The target is the DUF2384 domain-containing protein from Dyella solisilvae, and the binder is an antibody Fv, a heavy-chain and a light-chain variable domain numbered sequentially along each chain.

Target sequence: MPHQNEFPSTDFARKARSPMADLDRVILAASEVALDRRKVMEWLEEPLAAFRGKTPLQLVAEGQADDLLAYIASVESGFVG

Starting antibody: VH: QVQLVQSGAEVKKPGSSVKVSCKASGGTINDYKISWVRQAPGQGLEWMGWIVAILDLTNYAQKFQGRVIITADESSNTAYMELNSLKSEDTAVYYCAKGKLKYRGGVISLRFSDLDIWGQGTMVTVSS VL: DIVLTQTPLSLPVSLGDQASISCRSSQSELYSPEMMAVHWYLQKPGQSPKLLIYKVSNRASGVPDRFSGSGSGTDFTLKISRVEAEDLGVYFCSQDVLGLVITFGAGTKLELK

Co-folded model of the target and the binder:
């Protein structure tokens, strides 16, 4: 028997992604490892080999901030572990 | 000399969609960051999003995420903005506007959104 | 998100007056000055906006030198040294953070007394 699929879709569009919130999260995370915010600004436009040459700012614009945050966390803890 | 020419005025019903075009001449859309900005009657300017066509990269204002789709067709040198699920408060003039892309170290910089050339605007009226 | 507060909302002048328009940013402490850019536009009645000043103080091509922009931190100013009739209209400031999101101020209408 076919499954009835007439239920209303979840309203995910009402929880739209915020590019500024994503940028804020990334800046905060990068600032935890950098002493100078000018270094963070320069880093936001430097290509990352881990992301096939995309810059952190491009990743934020694409909605990939979570992957970038995970990367920052791995770099921060890389020698501990 | 670069120009941005937009499609003509539209009258729409609530719940429908509109797609506004923005054709570049005197330059190639691949050299631009194209923003869409609207202005309701008697109101200020409201940024909706941008596209960097050469990167196939879009970014949308949070308010419009999920309702707006910005695209580009390189072969026709035209950018498009589609706004879905129209409401009366979407009645506005819709502008496309460009900024020039810059390269830093072989990579396209997204930095700075000064809008140096604007289209003539497209009036979209949403009424029953 | 950043909020831009323009003051005044209406600025009545006589021709030849100096005019000054303020734009104040709600800037997060997370952003260094180099991450942010402030721009100014003039919109005359029935026309599209036109860029006047980019990146705080740079005049766009063809903009007369009676227009100047300045500012730092959260406070930015557009000055017109001697207002001419062609300068009347609505002035908007805008701010972007690294070109990601653009915010506009509400506008200042420059008009004759």
């Amino acid at each position: 028997m076919p499954h009835q699929n007439e239920f209303p879709s979840t309203d995910f569009a009402r929880k739209a992604r915020s590019p500024m919130a994503d940028l804020d999260r990334v800046i905060l995370a990068a600032s935890e490892v950098a002493l100078d915010r000018r270094k963070v600004m320069e880093w936001l436009e430097e290509p990352l080999a881990a992301f096939r040459g995309k810059t952190p700012l491009q990743l934020v614009a694409e909605g990939q901030a979570d992957d970038l945050l995970a990367y920052i966390a791995s770099v921060e803890s890389g020698f501990v572990g | 000399q670069v120009q941005l020419v937009q499609s003509g005025a539209e009258v729409k019903k609530p719940g429908s969609s509109v797609k506004v075009s923005c054709k570049a001449s005197g330059g190639t859309i691949n050299d631009y960051k194209i923003s869409w900005v609207r202005q309701a009657p008697g109101q200020g300017l409201e940024w909706m999003g941008w596209i960097v066509a050469i990167l196939d990269l879009t970014n949308y204002a949070q308010k419009f995420q999920g309702r707006v789709i910005i695209t580009a067709d390189e072969s026709s040198n035209t950018a498009y903005m589609e706004l879905n699920s129209l409401k009366s408060e979407d009645t506005a003039v819709y502008y496309c506007a460009k900024g020039k892309l810059k390269y830093r170290g072989g990579v396209i910089s997204l930095r700075f959104s000064d809008l140096d050339i604007w289209g003539q605007g497209t009036m979209v009226t949403v009424s029953s | 998100d950043i909020v831009l507060t323009q003051t005044p909302l209406s600025l009545p002048v006589s021709l030849g007056d100096q005019a000054s328009i303020s734009c104040r940013s709600s800037q997060s402490e997370l952003y260094s000055p180099e991450m942010m850019a402030v721009h100014w536009y003039l919109q005359k009645p029935g026309q599209s906006p036109k860029l006047l000043i980019y990146k705080v103080s740079n005049r766009a091509s063809g903009v007369p030198d009676r227009f100047s922009g300045s500012g730092s931190g959260t406070d930015f100013t557009l000055k017109i040294s001697r207002v001419e009739a062609e300068d009347l209209g609505v002035y908007f400031c805008s701010q972007d953070v690294l070109g990601l999101v653009i915010t506009f101020g509400a506008g200042t209408k420059l008009e004759l007394k």

Everything below, structures and binding outcomes alike, is a computer prediction; none of it has been measured in the lab.

What happens when heavy-chain Leu57→His, in CDR-H2, is combined with light-chain Glu34→Gln, in CDR-L1? The pair is predicted to bind much worse than the starting design, which remains the current lead. Leu57 rests against the target's Ala61 and Glu62, while Glu34 touches Arg38 and Met41 and forms a salt bridge with Arg38. The variant's predicted pose is too uncertain to show what replaces those contacts. Glutamine has no charge to pair with an arginine, which may contribute, but the two changes are not separated here.

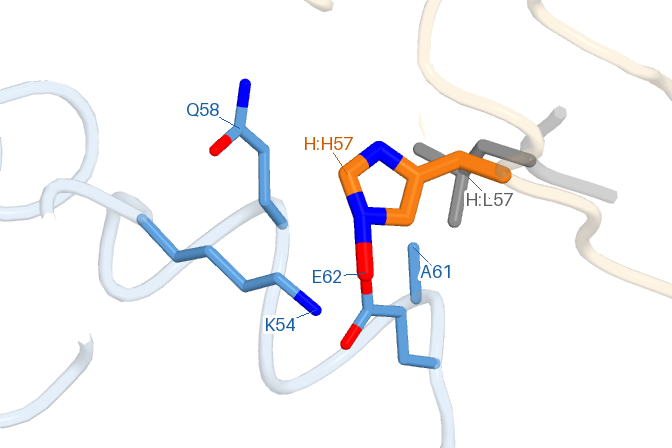
Close-up of heavy-chain Leu57→His, with the old side chain in gray, the new one in orange and target residues Lys54, Gln58, Ala61 and Glu62 in blue. The close-ups each come from a single predicted structure, whose polar contacts are dashed; only those that persist from model to model count as bonds in the text.

How does the light chain respond to Leu30→Met in CDR-L1 together with Leu98→Lys in CDR-L3? This step is predicted to be very harmful, so neither change is kept. In the current lead, Leu30 lies against the target's Asp24 and Ile27, and its backbone hydrogen-bonds to Arg37. Leu98 meets the target's Leu57. The new pose can't be trusted in detail. Putting a charged lysine where leucine met leucine is a likely problem, although the methionine may also matter.

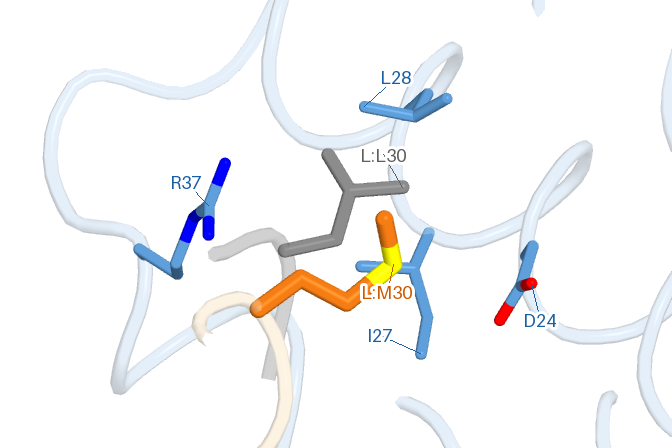
Close-up of light-chain Leu30→Met, with target residues Asp24, Ile27, Leu28 and Arg37.

What does a positive charge do at the tip of CDR-H3, with heavy-chain Leu110→Arg as the only change? It makes a much poorer predicted binder, and the current lead stands. Leu110 covers the target's Leu57 and Gln58, and its backbone hydrogen-bonds to Glu45. No reliable contacts can be read for the arginine. Since this change is made alone, the loss belongs to it; a plausible reason is that a charged side chain suits the surface around the target's Leu57 poorly.

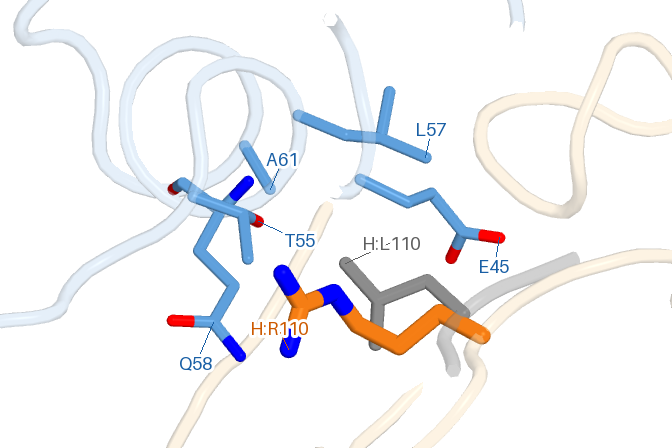
Close-up of heavy-chain Leu110→Arg, the variant laid onto the earlier design's pose, with target residues Glu45, Thr55, Leu57, Gln58 and Ala61.

Can a residue that doesn't touch the target matter, as with heavy-chain Gly99→Asp in CDR-H3? This single change is predicted to boost binding, and it is carried forward in the new current lead. Neither the glycine nor the aspartate has a steady target contact. Elsewhere, a few contacts even disappear: heavy-chain Leu57 with Ala61, heavy-chain Leu110 with Gln58, and light-chain Val97 with Leu23. The contacts therefore don't explain the gain.

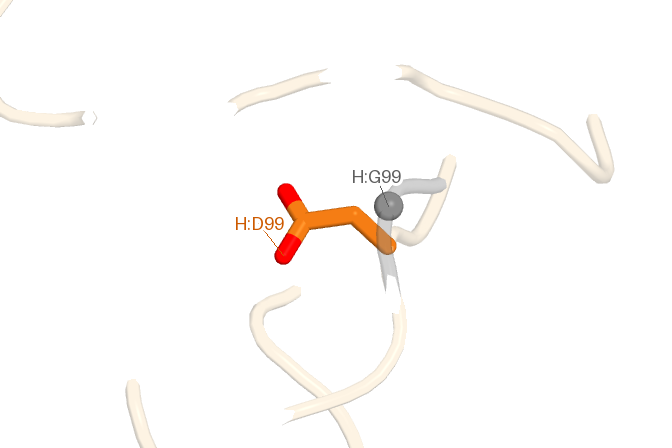
Close-up of heavy-chain Gly99→Asp, where no target residue is close enough to be drawn.

What if an aromatic ring arrives in CDR-H2 while a hydroxyl leaves CDR-L1, through heavy-chain Leu57→Tyr and light-chain Tyr31→Phe? Binding is predicted to diminish greatly, and both changes are dropped. Before them, Leu57 touches the target's Gln58 and Glu62, and Tyr31 sits against Met20 and Ile27 while hydrogen-bonding to Asp24. The variant's pose is too uncertain for a comparison. Phenylalanine cannot make the tyrosine's side-chain hydrogen bond, a possible part of the cost, but the result can't be divided between the two positions.

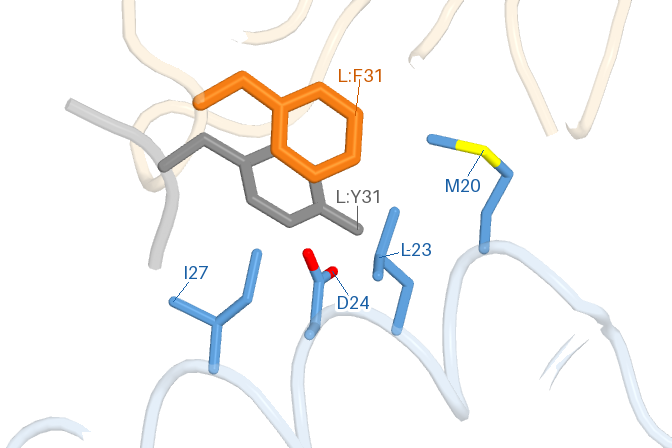
Close-up of light-chain Tyr31→Phe, with target residues Met20, Leu23, Asp24 and Ile27.

Do heavy-chain Asp31→Asn in CDR-H1 and Thr58→Ile in CDR-H2 alter the balance? Together they are predicted to be harmless, leaving binding about level, and the current lead is retained without them. Position 31 has no steady target contact with either residue. Position 58 only grazes the target's Ala61 and Glu62, before and after. Nearby heavy-chain Asn59 loses its contact with Pro19, with little overall effect. Such light involvement at both positions fits the flat result.

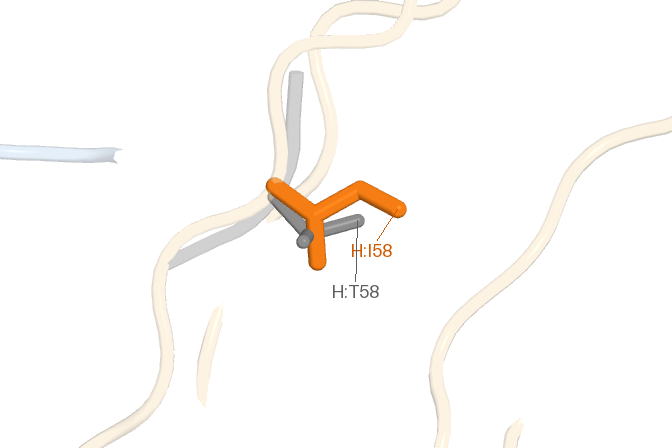
Close-up of heavy-chain Thr58→Ile, where no target residue is close enough to be drawn.

Returning to CDR-H2, what does heavy-chain Leu57→Phe do by itself? It is predicted to bind much worse, so leucine stays. The surprise is in the contacts: leucine touches the target's Gln58 and Glu62, and phenylalanine touches both of these plus Ala61. Heavy-chain Trp50, however, loses its own contact with Ala61. The larger ring may disturb its surroundings, but the contact changes are too small to account for so large a drop.

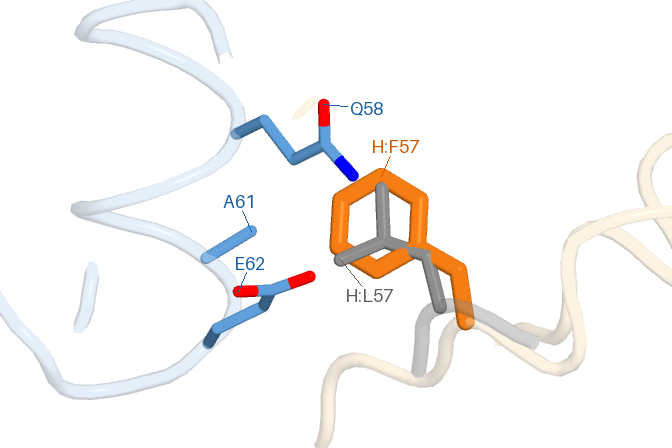
Close-up of heavy-chain Leu57→Phe, with target residues Gln58, Ala61 and Glu62.

How do two conservative swaps fare together, heavy-chain Leu110→Met in CDR-H3 and light-chain Glu34→Asp in CDR-L1? The combination is a far poorer predicted binder and is not adopted. Methionine keeps the backbone hydrogen bond to the target's Glu45 and the contact with Leu57, and adds Gln58. Aspartate, by contrast, loses the salt bridge that glutamate makes with Arg38 and only brushes Met41. Its shorter side chain may not reach the arginine well. That makes position 34 a reasonable suspect, though not a proven one.

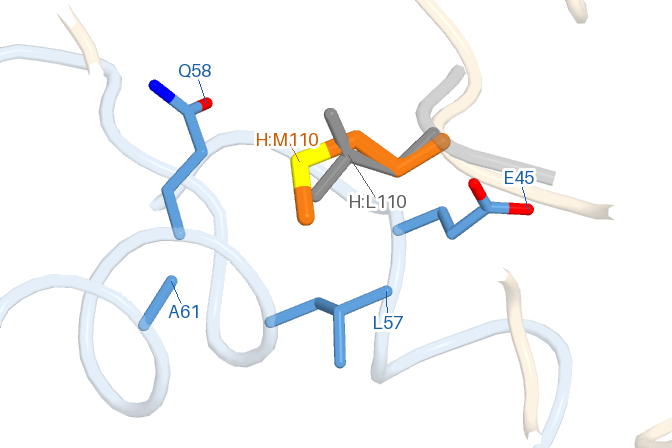
Close-up of heavy-chain Leu110→Met, with target residues Glu45, Leu57, Gln58 and Ala61.

Is a salt bridge a fair exchange for a tyrosine, when light-chain Tyr31→Lys in CDR-L1 is joined by Val101→Asn in CDR-L3? The prediction is strongly negative: this pair is very harmful, and the current lead is unchanged. Lys31 does form a salt bridge with the target's Asp24, but the contacts Tyr31 made with Met20 and Ile27 are gone. Asn101 keeps Met20 and loses Pro19. One inference is that the new charge pairing doesn't repay the lost nonpolar contact, with both positions potentially at fault.

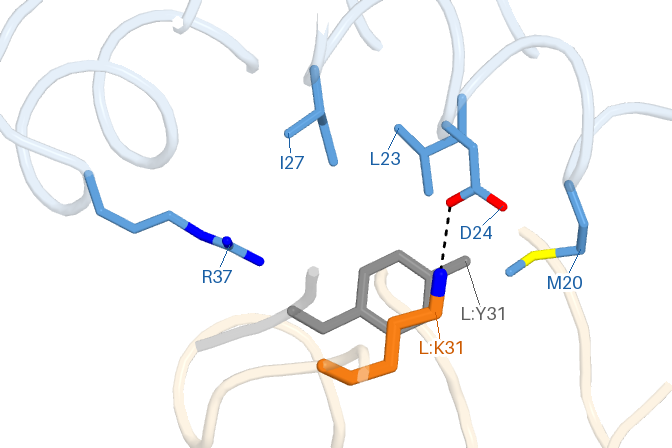
Close-up of light-chain Tyr31→Lys, with target residues Met20, Leu23, Asp24, Ile27 and Arg37.

What follows from heavy-chain Leu110→Ile in CDR-H3 alongside light-chain Tyr31→Asn in CDR-L1? Together they are predicted to bind worse, a plain loss, and neither is carried forward. Isoleucine preserves what leucine did, touching the target's Leu57 and keeping the backbone hydrogen bond to Glu45. Asparagine, however, has no steady target contact where tyrosine met Met20, Ile27 and Asp24. The smaller, polar side chain probably leaves that patch uncovered, although the test doesn't isolate it.

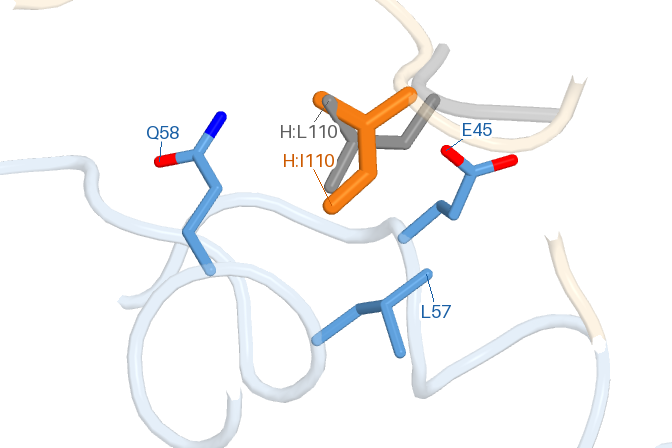
Close-up of heavy-chain Leu110→Ile, with target residues Glu45, Leu57 and Gln58.

Within CDR-L1, what do light-chain Ser32→Asp and Met36→Ile do? They leave predicted binding about the same, so the current lead continues with serine and methionine. Asp32 rests more firmly against the target's Met41 than Ser32 did, while position 36 has no steady target contact either way. Meanwhile, the backbone hydrogen bond from heavy-chain Leu110 to Glu45 disappears. Small gains and losses may offset each other here.

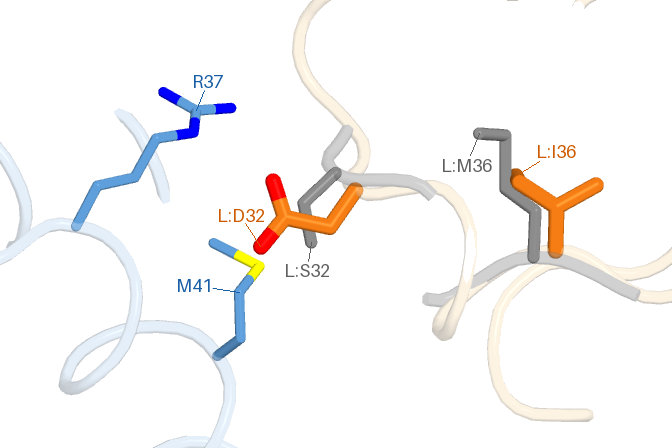
Close-up of light-chain Ser32→Asp and Met36→Ile, with target residues Arg37 and Met41.

What about two positions at the edge of the contact area, heavy-chain Thr58→Val in CDR-H2 and Ile108→Asp in CDR-H3? Their combination is predicted to diminish binding severely, and it is set aside. Thr58 lightly touches the target's Ala61 and Glu62, and Ile108 lightly touches Gln58. The resulting pose is too unclear to interpret. Replacing a nonpolar isoleucine with a charged aspartate is the more drastic chemical change, but its share of the loss remains unknown.

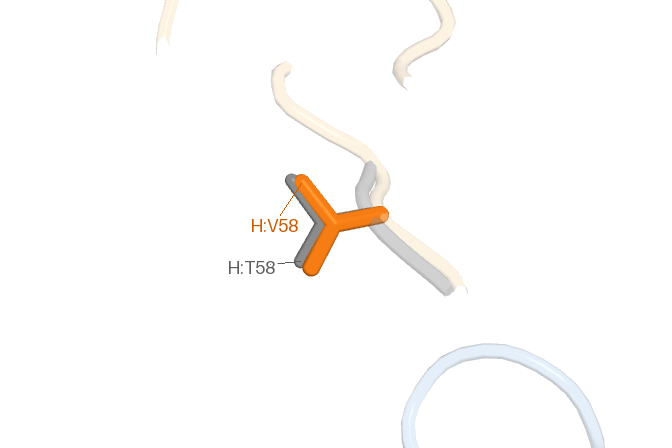
Close-up of heavy-chain Thr58→Val, the variant laid onto the earlier design's pose, where no target residue is close enough to be drawn.

And if CDR-H2 gives up two leucines, through heavy-chain Leu55→Glu and Leu57→Ala? The outcome is a much worse predicted binder, and both leucines remain. Leu55 has only a marginal contact with the target's Gln58, whereas Leu57 touches Gln58 and Glu62. No dependable contacts are available for the variant. Less nonpolar surface at 57 and a new negative charge at 55 could each hurt, and this pairing cannot tell them apart.

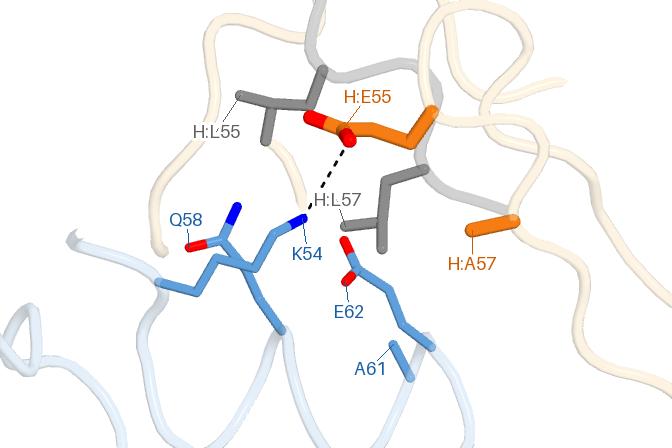
Close-up of heavy-chain Leu57→Ala and Leu55→Glu, with target residues Lys54, Gln58, Ala61 and Glu62.

What does a ring at the tip of CDR-H3 bring, with heavy-chain Leu110→Phe made together with Thr58→Ala in CDR-H2? This pair is predicted to be helpful, and both changes enter the new current lead. Phe110 reaches the target's Leu57, Gln58 and Ala61, where Leu110 touched only Leu57, though the backbone hydrogen bond to Glu45 is lost. Ala58 still only skims Ala61. The broad aromatic side chain may cover more of the target's surface, but the gain belongs to the pair.

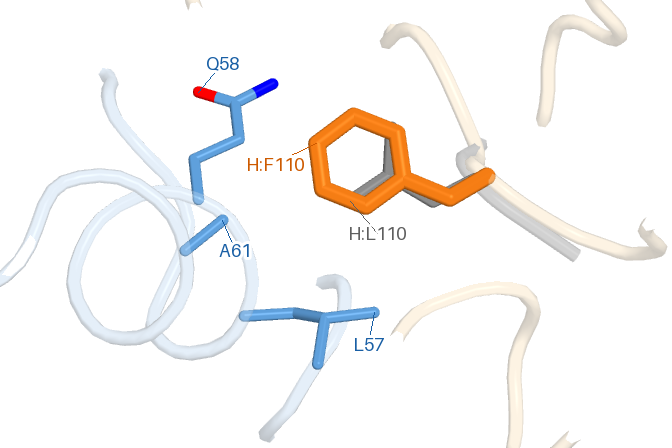
Close-up of heavy-chain Leu110→Phe, with target residues Leu57, Gln58 and Ala61.

Finally for CDR-L1, what do two aromatic residues do there, light-chain Ser32→Phe and Met35→Tyr? They are predicted to bind better, and both are kept. Ser32 touched only the target's Met41; Phe32 touches Arg37, Arg38 and Met41. Tyr35 keeps the Met41 contact that Met35 had and adds Glu42, including a hydrogen bond to it. Larger aromatic surfaces, plus the tyrosine's polar hydroxyl, plausibly help, with the credit shared.

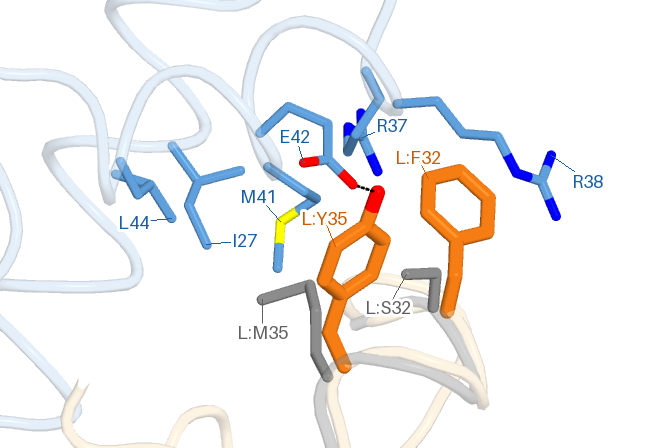
Close-up of light-chain Met35→Tyr and Ser32→Phe, with target residues Ile27, Arg37, Arg38, Met41, Glu42 and Leu44.

That last design is the overall best, and it is predicted to bind much better than the starting antibody. It carries heavy-chain Thr58→Ala, Gly99→Asp and Leu110→Phe, and light-chain Ser32→Phe and Met35→Tyr.

Final antibody: VH: QVQLVQSGAEVKKPGSSVKVSCKASGGTINDYKISWVRQAPGQGLEWMGWIVAILDLANYAQKFQGRVIITADESSNTAYMELNSLKSEDTAVYYCAKDKLKYRGGVISFRFSDLDIWGQGTMVTVSS VL: DIVLTQTPLSLPVSLGDQASISCRSSQSELYFPEYMAVHWYLQKPGQSPKLLIYKVSNRASGVPDRFSGSGSGTDFTLKISRVEAEDLGVYFCSQDVLGLVITFGAGTKLELK

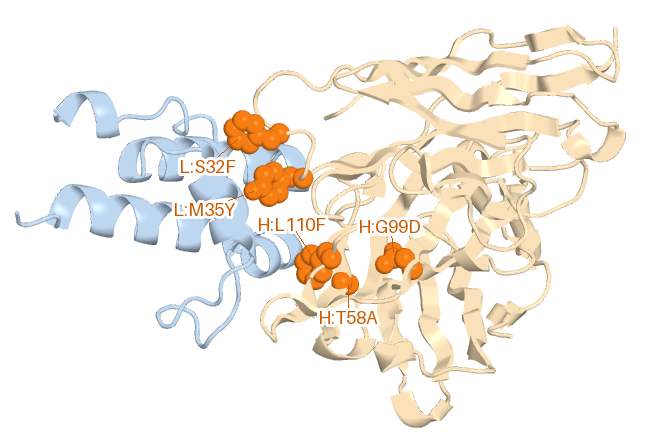
The whole final complex, with the target in pale blue, the binder in pale orange and the side chains that differ from the start as orange spheres.

What does this target want from a binder? On the heavy chain, the predictions favor leucine at 57, near the target's Gln58 and Ala61. Every replacement tried there scores much worse, and phenylalanine does so alone. At 110, they favor a large nonpolar side chain facing Leu57 and Gln58: arginine alone is very harmful, while phenylalanine appears in a winning pair. Arg104 and Arg111, both modelled in salt bridges with Glu45, look worth keeping, though neither was varied.

On the light chain, the predictions favor tyrosine at 31, which combines nonpolar contact with Met20 and Ile27 and a hydrogen bond to Asp24. Glutamate at 34 suits Arg38. All the replacements at these two positions lose, but always with a partner change, so that advice is less certain. Aromatic residues at 32 and 35 look favorable beside Arg37, Arg38, Met41 and Glu42, again as a pair. Leu98, Leu100 and Val101 supply further nonpolar contact, and polar or charged swaps at 98 and 101 appear only in losing pairs.

The main thing to avoid is a charged or shrunken side chain where the binder covers nonpolar surface. Yet contacts are not the whole story: aspartate at heavy-chain 99 is predicted to help without touching the target, and phenylalanine at 57 to harm while touching more of it.